Target, a DUF86 domain-containing protein from Acidimicrobiia: MTPAGPDREVVGRRLRALDDALADLEILRDVSVDRLRAEPLTRAAAERLLQVVVDLAIDVNAHLVVTALGRAPATGRESFTLLVDVGAIDQELADRLAPSAGLRNVLVHRYTDIRVELVAAAIGPVLDDFAAYVRAVATHIA

Starting minibinder, 82 residues: NPFEKFIKKVEEDIIKFLEEIEKLIEDFEKKDGKDAEKDLEEFLYYVDMYISDFDLRLLHAIVVYLQAKRDDDKKDDKDDKK

A model of the two together, with the target as the first chain:
């Protein structure tokens, strides 16, 4: 349940947190698969940052969708799709972002072995697509 | 050294989190109980927000440590080359 703060302030706070997470993830952009295998702390940080980026975006999506459309998204994937109807992102960006809900679902189940190759491969696209996401949503709420 | 900086940063983040929770508990204790369900929902919302903030600060501290450790390793490798 969202408290009685201004809706723009809540979304803005989460977008700043998302920017911060992306800045930290950027440090790992070129991390190799071999490094992820050899360095458990680096692997854990990469996995957790990927999860956090997607979770923050889904939280923002839910807020925007409820505000504009009067209903909550049923899934994280739907939350990106409905942002097109809200007018916050275009269809091409939504199509690139929606699969990240699947990645997030795998990462949340911390006892599931995710292959380090998938972690390494996800970092670049997540950085690029979620930077575009932040820009689009920030413009929308301005 | 990077590890000492990391431990100090984590310590500061833990203290900040505990202060935020303590203040939240104090504010909750001042409620008169007339709308207890609403008061609890608000309380749990802020608890979740502070947990999320702390998680991000910890991740940042880890990344800063990893970067500093990597910089030290590169420095040692250069010193070892002859």
């Amino acid at each position: 349940m969202t408290p009685a703060g201004p809706d723009r302030e809540v979304v803005g706070r989460r977008l700043r947190a998302l920017d911060d997470a992306l800045a930290d993830l950027e440090i790992l952009r070129d991390v190799s698969v071999d490094r992820l295998r050899a360095e458990p702390l680096t692997r854990a940080a990469a996995e957790r940052l990927l999860q956090v980026v997607v979770d923050l975006a889904i939280d923002v999506n839910a807020h925007l969708v409820v505000t504009a459309l009067g209903r909550a998204p049923a899934t994280g994937r739907e939350s990106f799709t409905l942002l097109v109807d809200v007018g916050a992102i275009d269809q091409e960006l939504a199509d690139r972002l929606a699969p990240s809900a699947g990645l997030r679902n795998v990462l949340v189940h911390r006892y599931t072995d995710i292959r380090v190759e998938l972690v390494a491969a996800a970092i670049g696209p997540v950085l690029d697509d979620f930077a575009a996401y932040v820009r689009a949503v920030a413009t929308h709420i301005a | 050294n990077p590890f000492e900086k990391f431990i100090k940063k984590v310590e500061e983040d833990i203290i900040k989190f505990l202060e935020e929770i303590e203040k939240l508990i104090e504010d909750f204790e001042k409620k008169d109980g007339k709308d207890a369900e609403k008061d609890l929902e608000e309380f749990l919302y802020y608890v979740d927000m502070y947990i999320s903030d702390f998680d991000l600060r910890l991740l940042h501290a880890i990344v800063v440590y990893l970067q500093a450790k990597r910089d030290d390793d590169k420095k040692d490798d250069k010193d070892d080359k002859k």

All structures and binding effects here were computed rather than measured, and experiments might disagree.

## Variant 1

Leu56→Ile/His60→Arg/Arg70→Tyr, all on the binder's second helix, outperformed the starting design in silico and became the baseline. Ile56 kept leucine's contacts with target Ala17 and Val52 and added Asp20 and Ala21. His60 had hydrogen-bonded to target Asp24; the longer, positively charged arginine formed a salt bridge with it and also lay against Ile27. Tyr70 still rested on target Arg35, but no longer put a like charge beside it. Nearby, binder Val63 shifted from target Asp24 to Leu28 and binder Gln67 hydrogen-bonded to Arg35, while binder Ile62 and Tyr65 left target Leu41. Better packing and charge matching probably both helped, though no change was isolated.

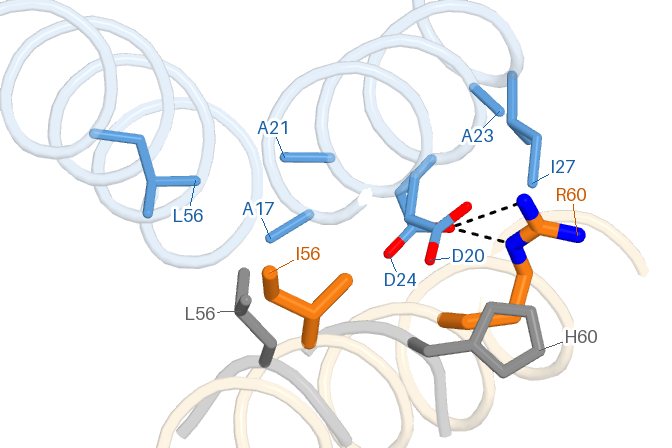
Leu56→Ile/His60→Arg, with old side chains gray, new ones orange, and target residues including Ala17, Ala21, Asp24 and Ile27 blue. Each close-up shows one of several predicted models, with close polar atoms joined by dashes; the description keeps to bonds found in a majority of the models.

## Variant 2

Val63→Ala scored far below the baseline and was dropped. Val63 had sat against Ile27 and Leu28, a hydrophobic patch on a target helix. With alanine, the binder could no longer be placed reliably on the target. Removing just two methyl groups was enough, which suggests that covering this patch anchored the interface.

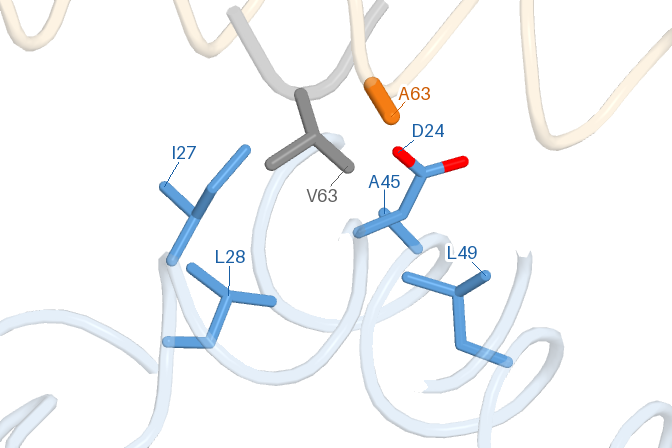
Val63→Ala among target Asp24, Ile27, Leu28, Ala45 and Leu49.

## Variant 3

Ser52→Ile/Arg60→His/Gln67→Glu was predicted to weaken binding greatly and was not kept. Ile52 packed against the target's Leu56, which serine had only grazed, and Glu67 turned a hydrogen bond with target Arg35 into a salt bridge. His60, however, gave up the Asp24 salt bridge and the Ile27 contact, although it still hydrogen-bonded to Asp24. Binder Ile56 and Val63 also lost target Ala21 and Leu28, respectively. These losses may have outweighed the new contacts.

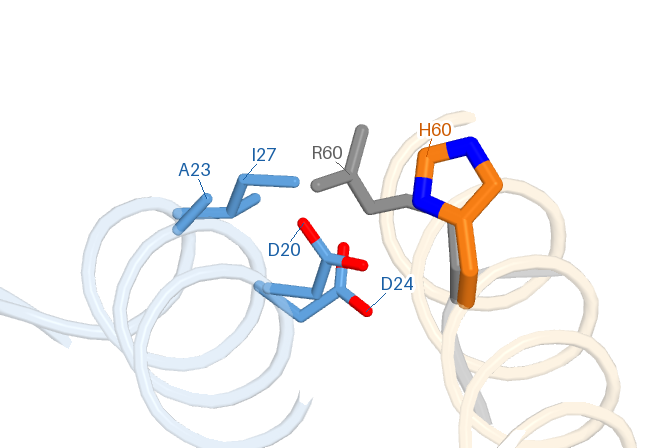
Arg60→His beside target Asp20, Ala23, Asp24 and Ile27.

## Variant 4

Asp55→Glu was predicted to strengthen binding and joined the baseline. Asp55 had paired with target Arg48 in the starting design, but after variant 1 it merely brushed target Val52. Glutamate restored the salt bridge, probably because its extra methylene carried the same charge farther from the helix.

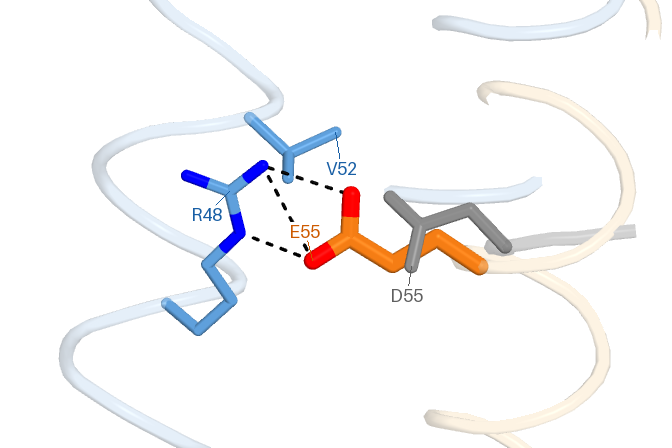
Asp55→Glu with target Arg48 and Val52.

## Variant 5

Glu41→Lys/Ile56→Leu/Arg60→His/Tyr70→Asn underperformed by a wide margin in silico, so the baseline stood. Binder Leu56 retained only target Ala17, losing Asp20, Ala21 and Val52, and His60 again lacked the Asp24 salt bridge and Ile27 contact. Asn70 still met target Arg35, and binder position 41 had no lasting contact with either side chain. The neighbouring contacts shifted back to their starting pattern, so undoing much of variant 1 was the likely cause.

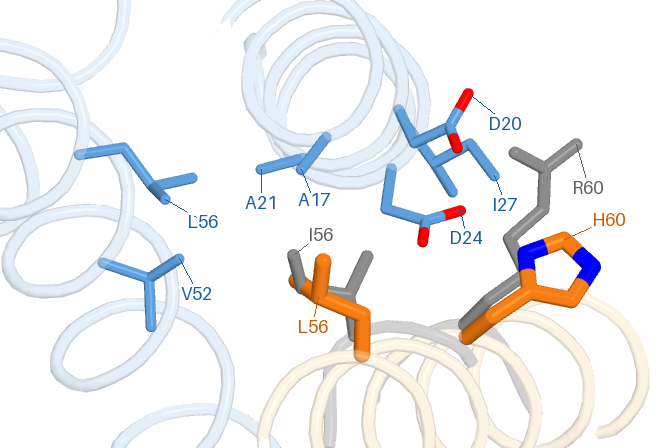
Ile56→Leu/Arg60→His near target Ala17, Ala21, Asp24, Ile27 and Val52.

## Variant 6

Tyr45→Ser/Val63→Phe/Leu66→Asp had a strongly negative predicted effect and was discarded. No dependable complex emerged, leaving only the old contacts as clues. Tyr45 had rested on target Val10, and Val63 on Ile27 and Leu28. Leu66 had covered target Leu41 and Thr42 while making a backbone hydrogen bond to Arg35. Phenylalanine may have been too bulky for valine's place, and aspartate would have brought a charge against nonpolar Leu41.

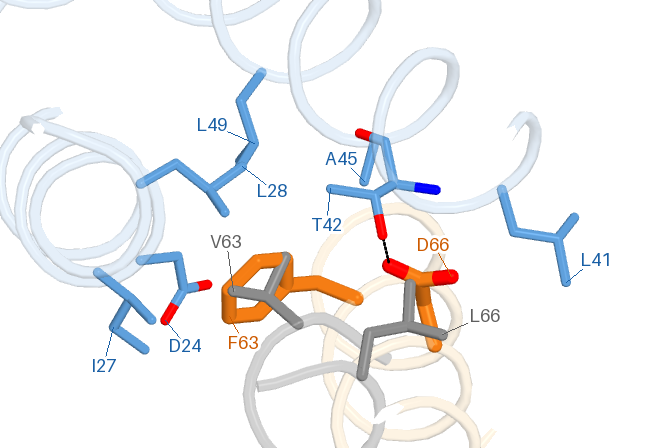
Val63→Phe/Leu66→Asp near target Ile27, Leu28, Leu41 and Thr42.

## Variant 7

Asp48→Trp/Ile56→Tyr/Leu66→Tyr scored far below the baseline and was set aside. The binder's placement became uncertain. Tryptophan could not replace the salt bridge between Asp48 and target Arg14. The tyrosine rings may have crowded sites that suited aliphatic side chains: that of Ile56 among target Ala17, Ala21 and Val52, and that of Leu66 against target Leu41 and Thr42.

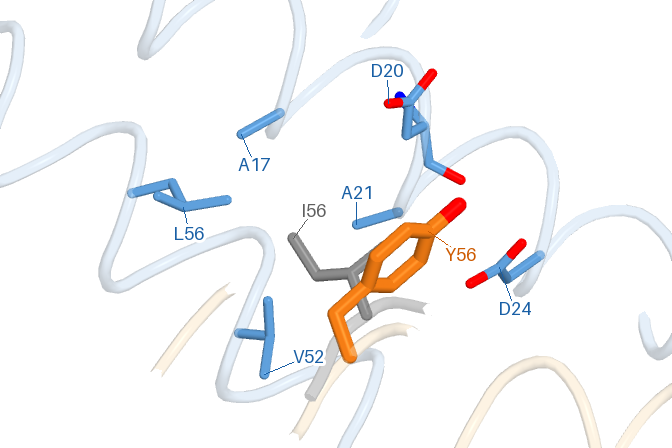
Ile56→Tyr laid onto the earlier design's pose, near target Ala17, Asp20, Ala21 and Val52.

## Variant 8

Val64→Lys underperformed in silico and was rejected. Valine and lysine alike only skimmed target Ile27 at the edge of the interface, so the contacts did not explain the loss.

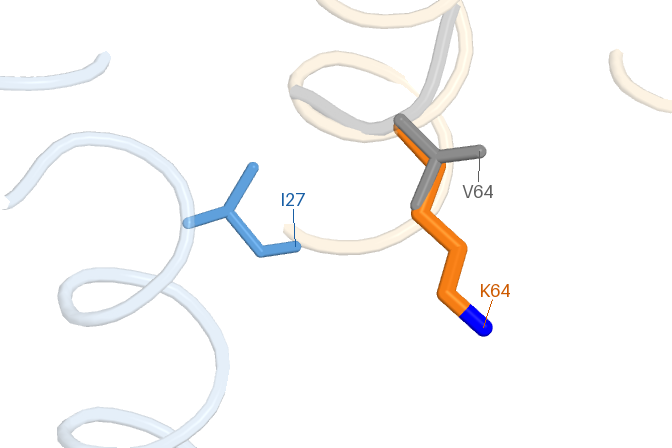
Val64→Lys next to target Ile27.

## Variant 9

Tyr46→Asn scored about level with the baseline and was not adopted. Tyrosine had no stable contact in the baseline, and asparagine only grazed target Arg13. Binder Met49 gained packing against target Arg14, with no evident benefit.

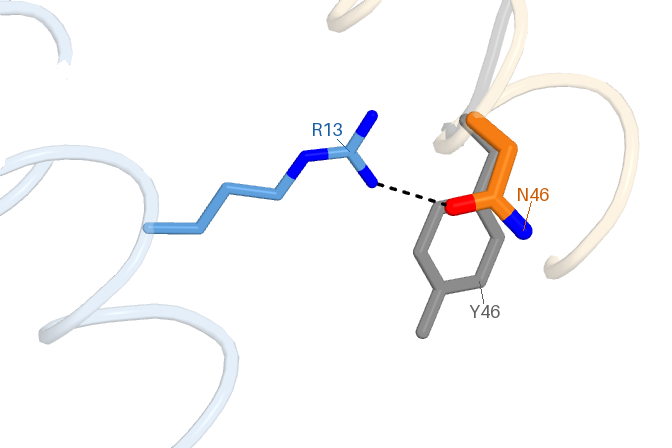
Tyr46→Asn near target Arg13.

## Variant 10

Tyr45→Asp/Val63→Ala/Tyr70→His was predicted to weaken binding sharply, and the baseline stayed. The replaced residues had lain against target Val10, the Ile27 and Leu28 patch, and Arg35, respectively, and the variant gave no trustworthy bound structure. Val63→Ala had done the same alone, so this result said little about the other two changes.

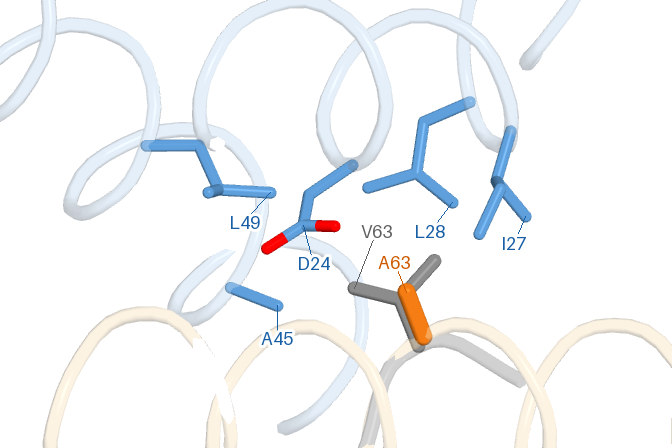
Val63→Ala with target Ile27, Leu28 and their neighbours.

## Variant 11

Asp48→Lys had an essentially neutral predicted effect and was not kept. The salt bridge to target Arg14 disappeared, and lysine found no lasting partner. Since even a charge reversal was tolerated, that bridge probably contributed little, as is common for ion pairs exposed to water.

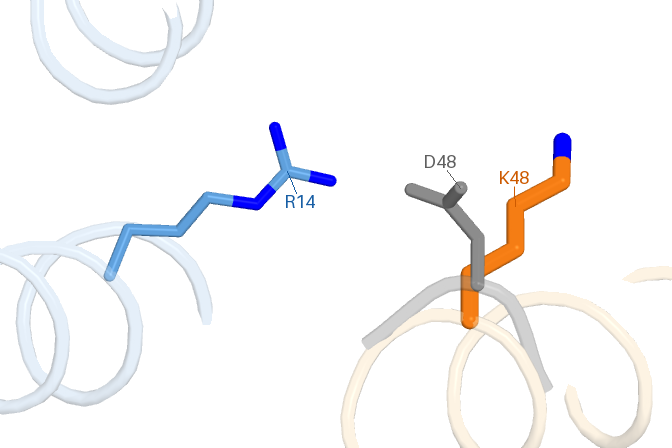
Asp48→Lys beside target Arg14.

## Variant 12

Tyr50→Glu roughly matched the baseline in silico and was left out. Glutamate formed a salt bridge with target Arg13, whereas tyrosine had made no consistent contact. The attraction may have been offset by the cost of stripping water from the charged groups.

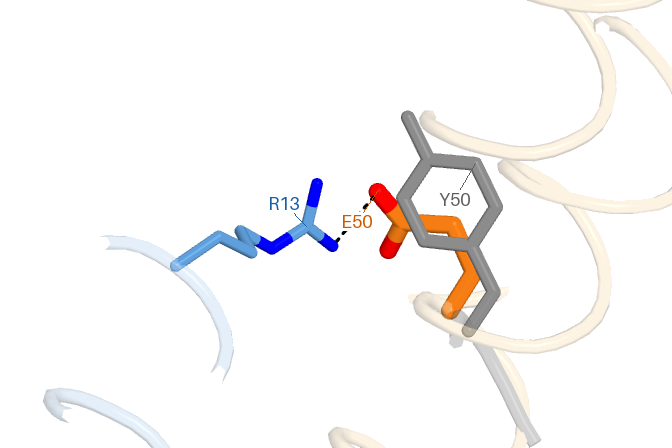
Tyr50→Glu with target Arg13.

## Variant 13

Asp77→Gly left predicted binding about unchanged, and the baseline was retained. The position lay near the end of the binder's second helix, where neither residue engaged the target. Glycine can loosen a helix, but any fraying there apparently spared the interface.

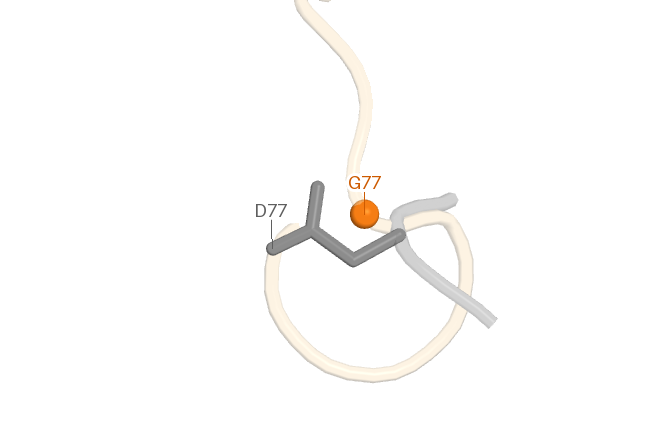
Asp77→Gly, with no target residue close enough to draw.

## Variant 14

Met49→Ile/Ile56→Val/Leu59→His scored far below the baseline and was dropped. The complex could not be modelled with confidence. Met49 had lain along target Arg13, Ile56 had filled the site around Ala17, Ala21 and Val52, and Leu59 had pressed on target Arg48 and Leu49. Valine may have underfilled its site, and polar histidine may have suited Leu49 poorly, but the effects could not be separated.

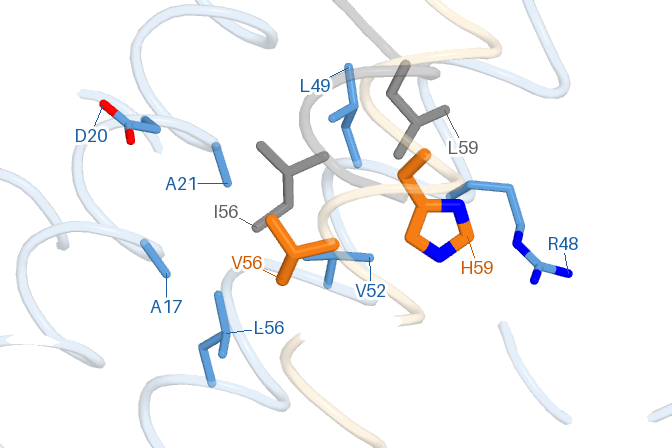
Ile56→Val/Leu59→His near target Ala17, Ala21, Arg48, Leu49 and Val52.

## Variant 15

The predicted effect of Tyr45→Ile/Ile62→Ser/Val64→Phe was negative, and it was not carried forward. Ile45 kept the contact with target Val10, Ser62 lost a glancing one with target Ala45, and Phe64 packed against Ile27, which valine had hardly reached. Binder Tyr46 gained a hydrogen bond to target Glu9, and binder Met49 reached Val10. With mostly gains on show, the contacts offered no clear explanation.

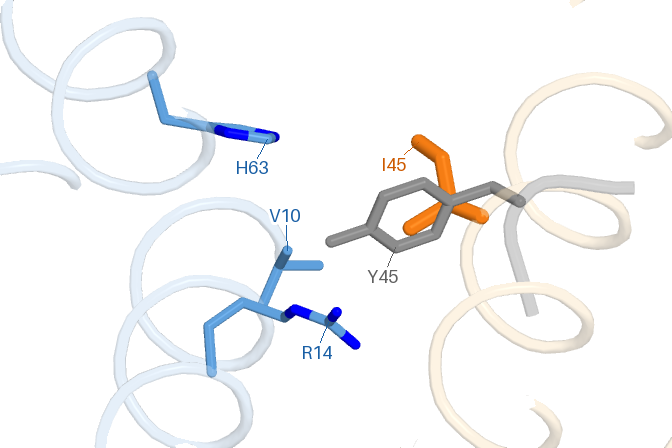
Tyr45→Ile near target Val10, Arg14 and His63.

## Variant 16

Tyr45→Asp/Tyr46→Asn/Tyr50→Asp/Asp80→Gly scored above the baseline and replaced it. Asp45 traded packing on target Val10 for a salt bridge with Arg14, which lost its bridge to binder Asp48 and gained packing from binder Met49. Asn46 hydrogen-bonded to target Arg13 and Asp50 formed a salt bridge with it, where neither tyrosine had held a contact. Position 80, in the binder's terminal loop, stayed uninvolved. Asn46 alone and a glutamate at 50 had each been neutral, so the gain may have come from surrounding both arginines with acidic and polar groups together.

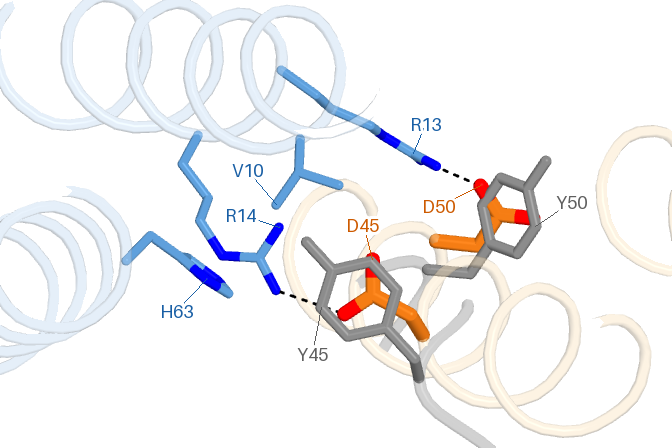
Tyr45→Asp/Tyr50→Asp with target Val10, Arg13, Arg14 and His63.

## Variant 17

Asn46→Ala/Asp53→Asn/Ile56→Ser underperformed heavily in silico and was discarded. No reliable binding arrangement was found. Alanine removed the side chain that had hydrogen-bonded to target Arg13, and Asn53 lacked the charge that had paired with the same arginine. Small, polar serine probably left the site around target Ala17, Ala21 and Val52 unfilled. Any of these could have contributed.

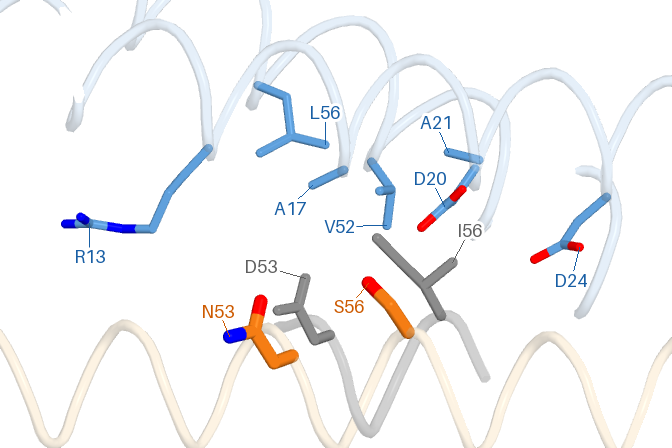
Asp53→Asn/Ile56→Ser near target Arg13, Ala17, Ala21 and Val52.

## The resulting design

Variant 16 was the best overall and scored far above the start. It carried Tyr45→Asp/Tyr46→Asn/Tyr50→Asp/Asp55→Glu/Leu56→Ile/His60→Arg/Arg70→Tyr/Asp80→Gly, and its interface was predicted with confidence.

Final sequence: NPFEKFIKKVEEDIIKFLEEIEKLIEDFEKKDGKDAEKDLEEFLDNVDMDISDFEIRLLRAIVVYLQAKYDDDKKDDKDGKK

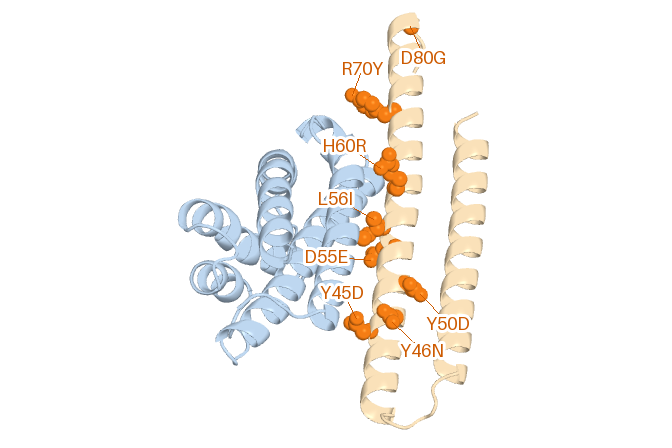
The whole final complex, with the target pale blue, the binder pale orange, and side chains that differ from the start as orange spheres.

## What the predictions favored

The predictions favored a helix with a stripe of medium-sized aliphatic side chains: Ile56 against target Ala17, Ala21 and Val52; Leu59 against Arg48 and Leu49; Val63 against Ile27 and Leu28; and Leu66 against Leu41 and Thr42. Only Val63 was tested alone, but every variant that departed from this set fared far worse.

Around the stripe, they favored partners for the target's charges: glutamate at 55 for Arg48, arginine at 60 for Asp24, and a cluster of Asp45, Asn46, Asp50 and Asp53 for Arg13 and Arg14. Uncharged Gln67 and Tyr70 met target Arg35. Of these, only Glu55 showed a benefit in isolation, and a new salt bridge did not always help.

They argued against alanine at binder position 63 and lysine at 64. Less directly, through combined changes, they also argued against histidine at 60, a positive charge at 70, and smaller, aromatic or polar replacements within the aliphatic stripe.